Researcher: The target is a fimbrial protein from Lelliottia sp. V104_15, or possibly one domain of it.

Target sequence: MKNNILLACLLSTMTLPSLAADAVNIKVTGKVIASPCVVNNGSSDLAVDLSDIQASSLAVASATSPAVDFSLDFKNCPAGTTSVKAVFSGTPDSTNPKYYQNTGTATGVAVGLYQASNGFGRDNGTYIVQPVLEDGTVSIALQARAFSLAGAPTPGTISATIVATMEYN

Starting minibinder: MEYRYSLEYDLGKATYQLEAQITDPEAGRRVKRAMKRLARALKRRGISAKLREIDDNGQSKLIA

Structure prediction before any mutation:
């Protein structure tokens, strides 16, 4: 009788805690993103030529060359894609980070990128957001200028690489 | 020094951007307050709105 009672108590204490506590949580994350537009007819490169710039036009600190107009053109934006964000990046000038470093041979100059519609600078880390038109297109009008850092440029070449990274929504 | 602000808001299917770039410090403070009020008003109407301040290095931070 006592041995049978002890065995019954042992069986009662052997009822395990819920086996539901022997479970693993699996967290799955991800993101569904809007599909891209076709940019610049599928070309990954856009060259902007500032042409020859007279040194006299840059003889005053903060003077700029004449603007050269160009654009980012988006076509065939899918129906679920309703806005484009263009994020600009490049090496900032070491003395004035609102301008891109000249990697050409001219000294005392940097490169400015601007949105043509408002004249706002598009320096490293800045961006433009535009809605997609009903015909599935966007055009972002831009301007490039040489910028005189201190009004004493030396002759030489001007070159800067600016990357526009697209985000679609 | 420049005072740069970007307000992004959704109307219908699209996102729109309203920007300001101000050189005068007093005018910059007034624009910041006005854009914060606008962002809050849009949010009260159920419109997604994000107001960012852009520093002199082009880095943005959410302020409303």
């Amino acid at each position: 009788m006592k041995n049978n009672i002890l065995l019954a108590c042992l069986l009662s204490t052997m009822t395990l805690p819920s086996l539901a506590a022997d479970a693993v949580n699996i967290k799955v994350t991800g993101k569904v993103i809007a599909s891209p537009c076709v940019v610049n007819n599928g070309s990954s490169d856009l060259a902007v030529d500032l042409s020859d710039i007279q040194a006299s036009s840059l003889a005053v600190a903060s003077a700029t060359s004449p603007a050269v107009d160009f654009s980012l053109d988006f076509k065939n934006c899918p129906a679920g894609t309703t806005s484009v964000k263009a994020v600009f990046s490049g090496t900032p000038d070491s003395t004035n980070p609102k301008y891109y470093q000249n990697t050409g041979t001219a000294t005392g100059v940097a490169v400015g990128l601007y949105q043509a519609s408002n004249g706002f600078g598009r320096d490293n880390g800045t961006y433009i957001v535009q809605p997609v038109l009903e015909d599935g297109t966007v055009s972002i009008a831009l301007q490039a200028r040489a910028f005189s850092l201190a009004g004493a440029p030396t002759p030489g070449t001007i070159s800067a690489t600016i990357v526009a990274t697209m985000e679609y929504n | 020094m420049e005072y740069r602000y970007s307000l992004e808001y959704d109307l219908g299917k699209a996102t729109y951007q309203l920007e300001a770039q101000i050189t005068d410090p007093e005018a910059g403070r007034r624009v910041k307050r006005a854009m914060k009020r606008l962002a809050r008003a849009l949010k009260r109407r159920g419109i997604s709105a994000k107001l960012r301040e852009i520093d002199d290095n082009g880095q943005s931070k959410l302020i409303a």

The structures are models, so every effect on binding is a prediction rather than a measurement.

What does Glu19→Trp do to the binder?

Modeller: It is predicted to be strongly deleterious. Glu19, on the binder's second strand, rests against the target's Phe120 and forms a salt bridge with its Arg122. With tryptophan, the binder has no reliable placement. Losing the negative charge is a likely cause, and the bulky ring may also fit poorly. The starting design remains the running best.

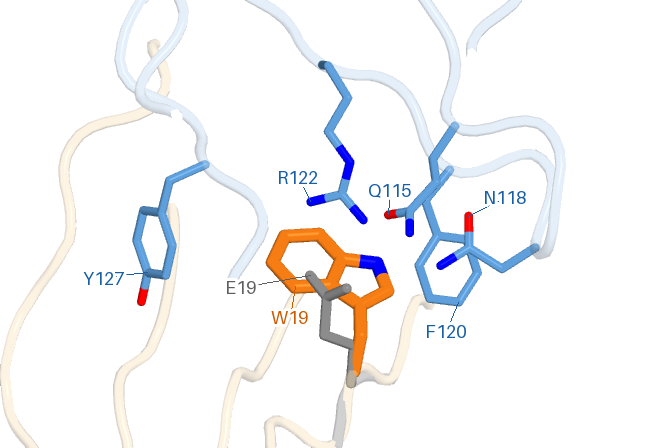
Glu19→Trp is overlaid on the earlier pose near target Phe120 and Arg122, with the old side chain gray, the new one orange and target residues blue. These views use one predicted model apiece and draw its polar contacts as dashes; the description keeps to bonds found in a majority of the models.

Researcher: What about Leu11→Phe + Ile22→Leu?

Modeller: This pair is predicted to be beneficial, and it becomes the running best. Position 11 is on the first strand and position 22 on the second, and neither has a steady contact with the target before or after. The contacts don't explain the gain, and neither edit can be credited alone.

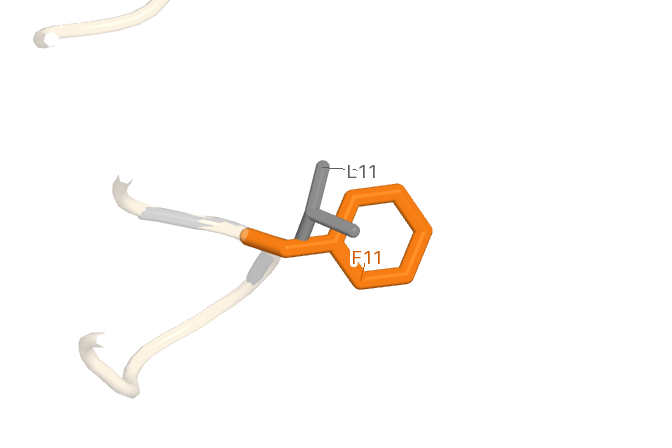
Leu11→Phe is shown, with no target residue close enough to draw.

Researcher: How does Gln21→Ile + Ile54→Ser fare?

Modeller: The prediction is strongly deleterious, so both edits are dropped. Gln21, on the second strand, lies against the target's Phe120, while Ile54, on the third, only grazes target Thr126. The mutant's position on the target is uncertain. Branched isoleucine may meet the aromatic ring less well than flexible glutamine, but replacing the hydrophobic Ile54 could also unsettle the binder's sheet.

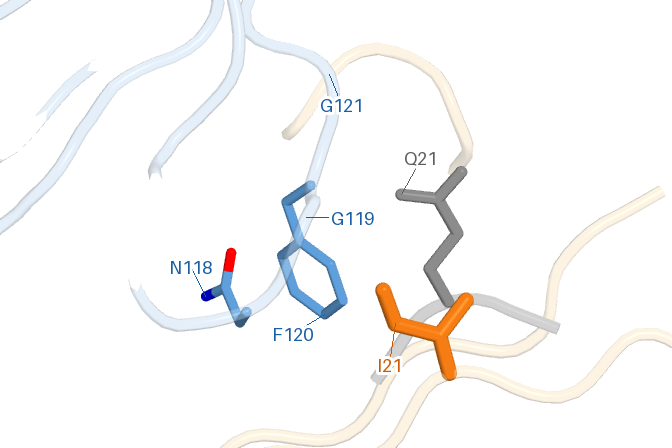
Gln21→Ile is shown near target Asn118, Phe120 and Gly121.

Researcher: And Asp10→Thr?

Modeller: It is predicted to be neutral and is not kept. Neither side chain at this first-strand position engages the target consistently. Elsewhere, the binder's Ala14 loses its contact with target Thr82, at no apparent cost.

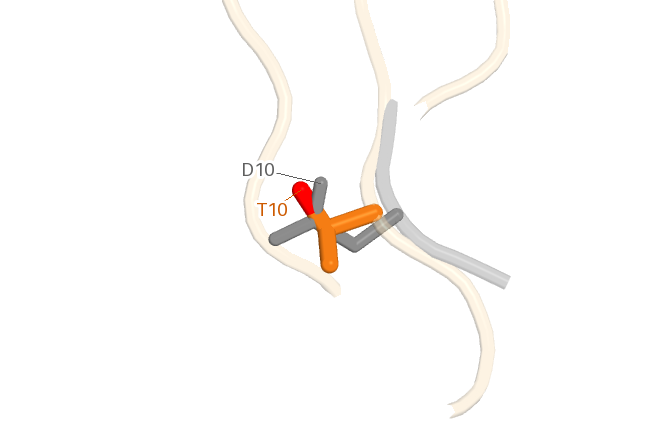
Asp10→Thr is shown, with no target residue nearby.

Researcher: What happens with Lys43→Arg?

Modeller: The predicted effect is neutral, leaving the running best unchanged. The edit exchanges one positive side chain for another on the binder's helix, and neither has a lasting target contact. The binder's Glu8 gains packing against target Tyr127, without a clear benefit.

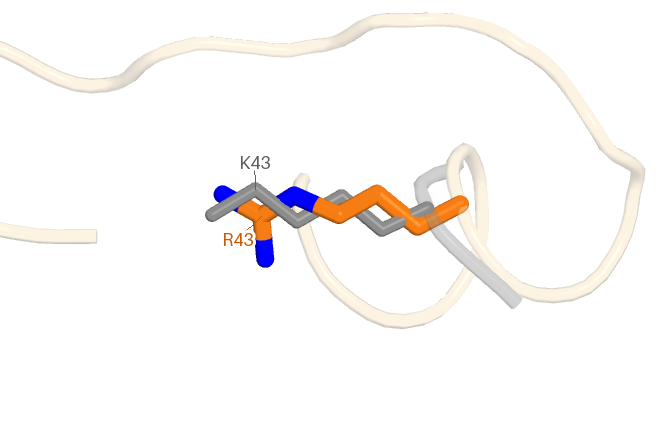
Lys43→Arg is shown, with no target residue within drawing range.

Researcher: What comes of Gln21→Glu + Ala41→Leu + Ala64→Gln?

Modeller: Together they are predicted to be deleterious, and they are set aside. Glu21 still lies against the target's Phe120, as glutamine does. Position 41 on the helix and position 64 on the fourth strand have no regular target contact in either form. A charge beside the aromatic ring might be less favorable than a neutral amide, but the contacts don't identify a cause.

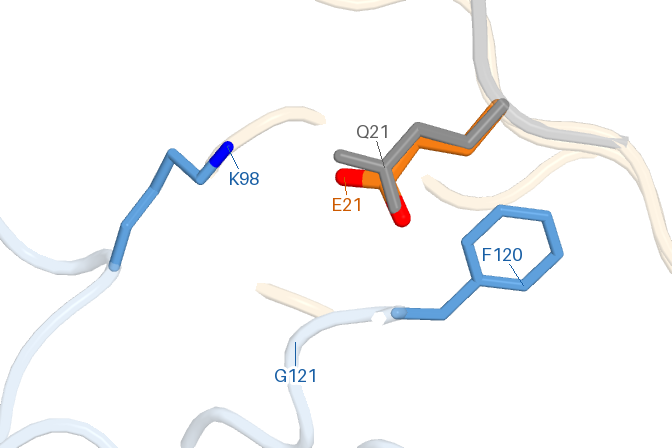
Gln21→Glu is shown with target Lys98, Phe120 and Gly121.

Researcher: How about Thr15→Ala + Ala27→Glu + Arg45→Asn?

Modeller: That mutant is predicted to be strongly deleterious and is discarded. Thr15, on the second strand, sits snugly against the target's Val129, whereas alanine only brushes Val129 and nearby residues such as Ser83 and Pro131. Helix positions 27 and 45 make no steady target contact either way. The binder's Glu8 gains a salt bridge with target Lys85, while its Asp56 loses packing against target Lys98. Alanine may be too small to cover Val129, though the helix edits could contribute.

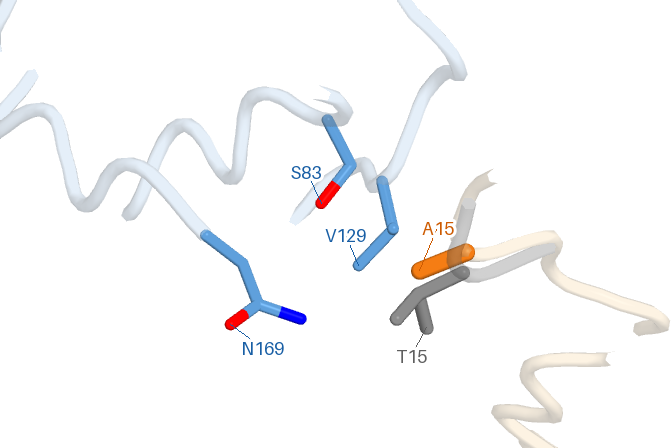
Thr15→Ala is shown beside target Ser83, Val129 and Asn169.

Researcher: What is the outcome for Lys13→Ala + Glu19→Arg?

Modeller: It is strongly deleterious in the predictions, and the running best stands. Lys13, in a binder loop, makes a backbone hydrogen bond to the target's Thr82, which alanine could in principle also make. Arginine at 19 would replace the salt bridge to target Arg122 with two like charges. That reversal is the likelier problem, but the edits come together and the mutant has no dependable docking to inspect.

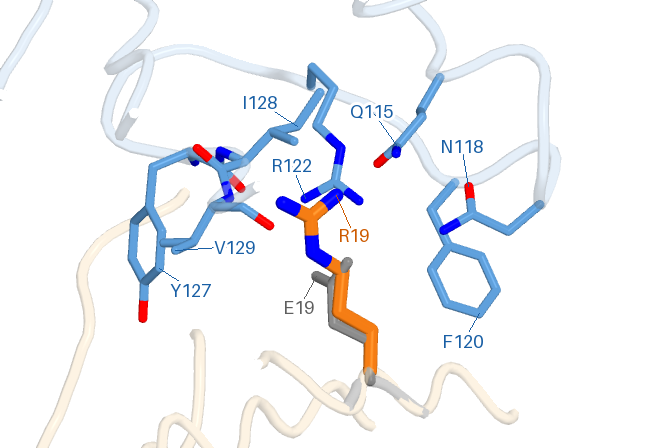
Glu19→Arg is superimposed on the earlier pose near target Phe120, Arg122 and Tyr127.

Researcher: What about Ala14→Leu + Tyr16→Glu + Glu19→Ala?

Modeller: These are predicted to be strongly deleterious, so none is carried forward. All three are on the second strand. Ala14 nestles against the target's Thr82 and Pro131, Tyr16 also meets Pro131, and Glu19 pairs with target Arg122. The models cannot place the mutant with confidence. Leucine may crowd its site, glutamate lacks a ring to lay against proline, and alanine cannot form the salt bridge. Any of these could be responsible.

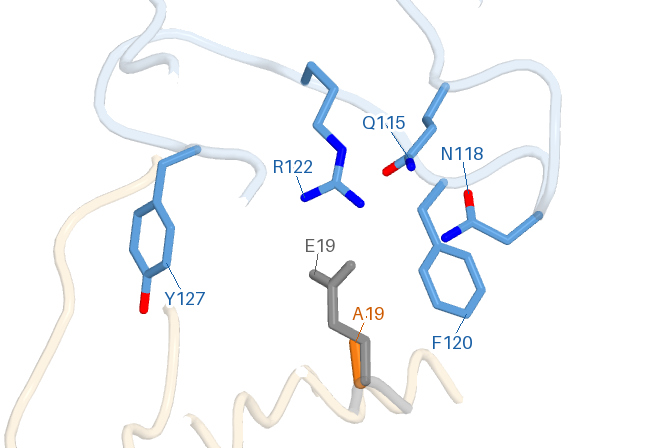
Glu19→Ala is overlaid on the earlier pose beside target Phe120 and Arg122.

Researcher: How does Arg4→Tyr + Arg52→Thr turn out?

Modeller: The pair is predicted to be strongly deleterious and is dropped. Arg4, on the first strand, forms a salt bridge with the target's Asp123. Arg52, on the third, sits close to the like charge of target Lys85, so removing it might seem helpful. Yet no clear binding arrangement emerges. I suspect the loss of Arg4's charge pair outweighs any relief, though neither edit is isolated.

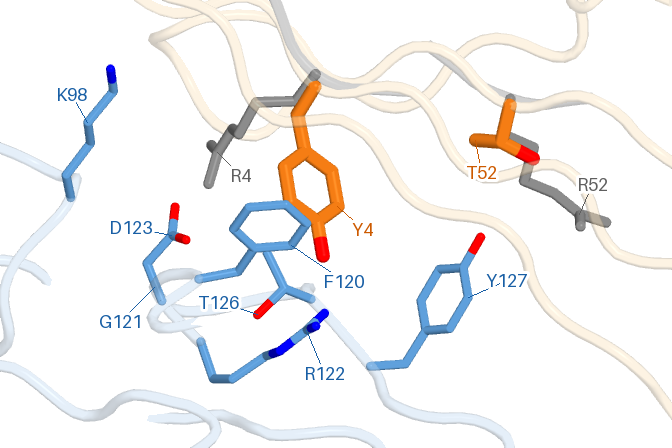
Arg4→Tyr + Arg52→Thr is laid onto the earlier pose, with target residues including Lys98, Asp123 and Tyr127.

Researcher: What does Ala41→Leu do alone?

Modeller: On its own it is predicted to be neutral, and it is not retained. This helix position still has no steady target contact, and the hydrogen bond from binder Ser6 to target Tyr127 disappears without evident penalty. The earlier setback involving Leu41 therefore more probably comes from Glu21, Gln64 or the combination.

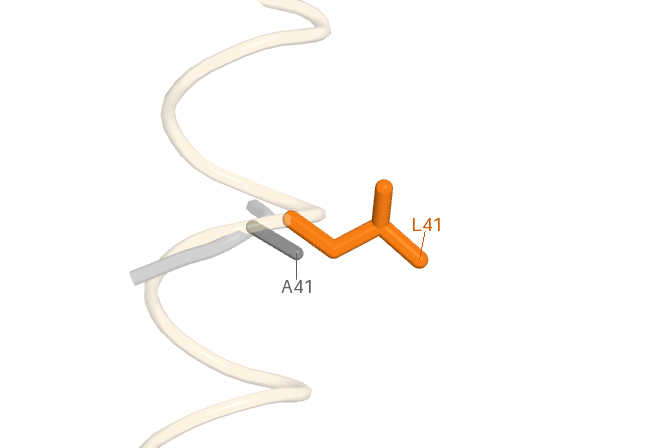
Ala41→Leu is shown, with no target residue close enough to include.

Researcher: And Ser6→Met + Ala14→Leu + Asn57→Arg?

Modeller: The predicted result is strongly deleterious, so the running best is unchanged. Methionine cannot reproduce Ser6's side-chain hydrogen bonding to the target's Tyr127. Ala14 fits against target Thr82 and Pro131, and the binder's loop residue Asn57 skims target Pro97, Asp123 and Asn124. The mutant settles into no convincing position. Since the Ser6 bond seems dispensable and both Leu14 mutants fare badly, crowding at 14 is plausible, although every edit here adds bulk.

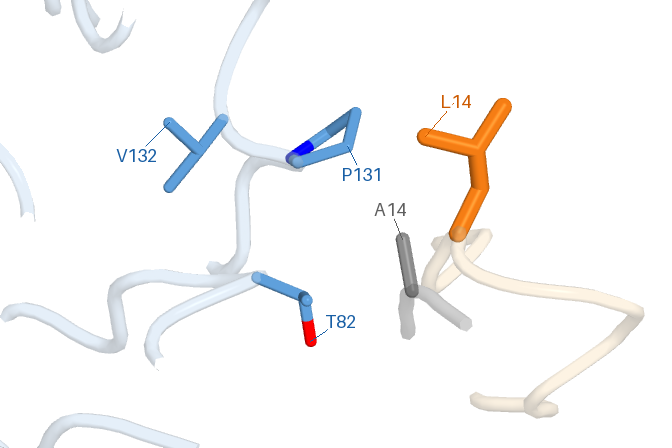
Ala14→Leu is overlaid on the earlier pose next to target Thr82, Pro131 and Val132.

Researcher: What follows from Lys13→Ser + Gly58→His?

Modeller: They are predicted to be strongly deleterious and are left behind. Lys13 supplies the backbone bond to the target's Thr82, and Gly58, on the fourth strand, lightly touches the target from Asp123 to Thr126. How the mutant would sit is unresolved. Histidine may need room or backbone angles available only to glycine. Both mutants lacking Lys13 do poorly, however, so that side chain may matter too.

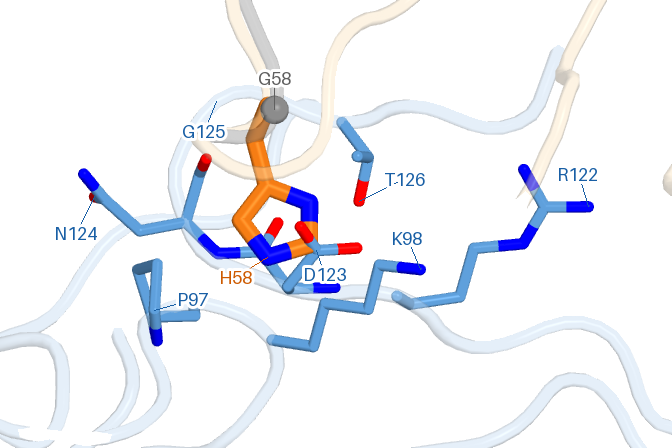
Gly58→His is superimposed on the earlier pose near target Asp123, Asn124, Gly125 and Thr126.

Researcher: What about Asp10→Thr + Gly12→Pro + Ala64→Gln?

Modeller: This combination is predicted to be beneficial and becomes the running best. None of these positions holds a target contact before or after. The binder's Glu8 gains packing against target Tyr127, while the Ser6 bond to Tyr127 and Ala14's contact with target Thr82 are lost. Proline may stiffen the loop between the first two strands. Thr10 alone is neutral, which points toward Pro12, Gln64 or a joint effect.

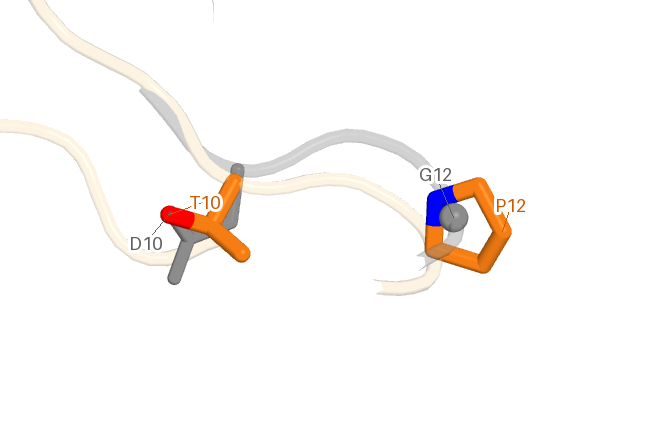
Asp10→Thr + Gly12→Pro is shown, with no target residue near enough to draw.

Researcher: How does Gln59→Lys fare?

Modeller: It is predicted to be beneficial, and it joins the running best. Gln59, on the fourth strand, makes glancing contact with the target's Asn124 and Gly125, whereas lysine makes no steady contact. The gain belongs to this edit, but no new interaction accounts for it.

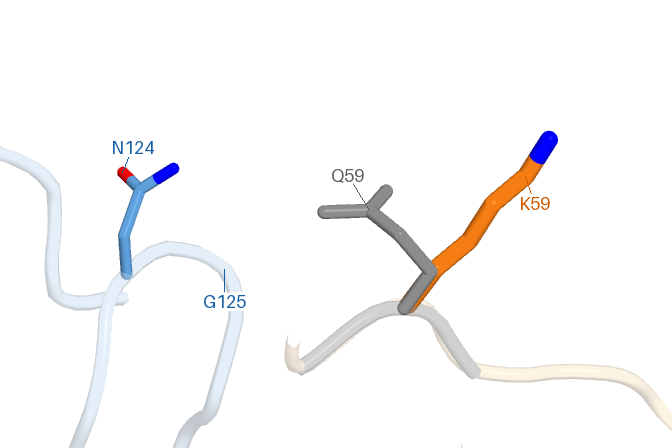
Gln59→Lys is shown near target Asn124 and Gly125.

Researcher: And Glu2→Asp + Glu19→Arg + Ile54→Arg?

Modeller: The three are predicted to be strongly deleterious, and none is kept. Glu2, in a binder loop, forms a salt bridge with the target's Lys98, which the shorter aspartate might struggle to reach. Arg19 would again face the like charge of target Arg122, and Arg54 puts a charge where isoleucine grazes target Thr126. No trustworthy complex is predicted. The blame cannot be divided, but every mutant that replaces Glu19 fares very poorly.

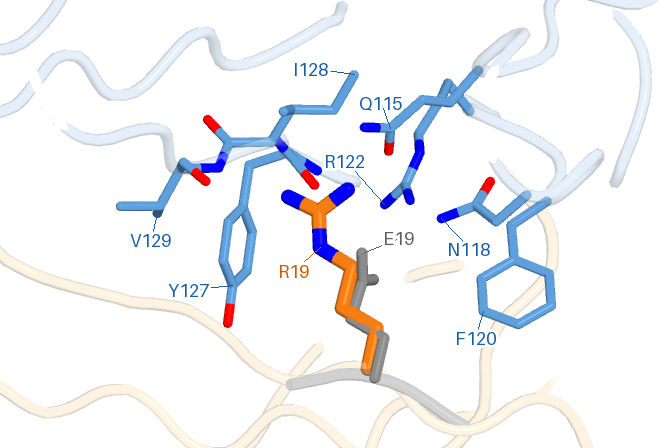
Glu19→Arg is laid onto the earlier pose among target Phe120, Arg122 and Tyr127.

Researcher: Which design is best overall, and what does this target want?

Modeller: The best carries Asp10→Thr + Leu11→Phe + Gly12→Pro + Ile22→Leu + Gln59→Lys + Ala64→Gln. It is predicted to be much better than the start, with a confidently modelled interface.

Final sequence: MEYRYSLEYTFPKATYQLEAQLTDPEAGRRVKRAMKRLARALKRRGISAKLREIDDNGKSKLIQ

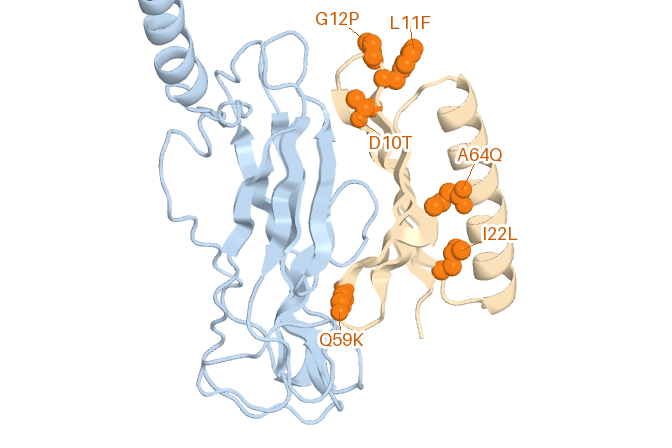
The whole final complex is shown with the target pale blue, the binder pale orange and side chains that differ from the start as orange spheres.

The predictions favor preserving the binder's second strand. They support a small Ala14 against target Thr82 and Pro131, an aromatic Tyr16 against Pro131, and Thr15 and Gln17 against Val129. Gln17 also hydrogen-bonds to Val129's backbone. Beside target Phe120, they favor a neutral Gln21 and an acidic Glu19 that pairs with target Arg122. Glu19 has the clearest support, since most other contact positions change only in combinations.

Around that strand, the favored design pairs binder Arg4 with target Asp123, and binder Glu2 and Asp56 with target Lys98. Its Glu8 hydrogen-bonds to target Tyr127, while its Lys13 and Thr15 make backbone hydrogen bonds to target Thr82 and Ser83, respectively.

The predictions argue against removing or reversing those charges and, more tentatively, against enlarging Ala14 or Gly58, shrinking Thr15, or replacing Lys13 or Ile54. They favor keeping this interface intact and looking for gains at positions without steady target contacts, where all the retained edits lie.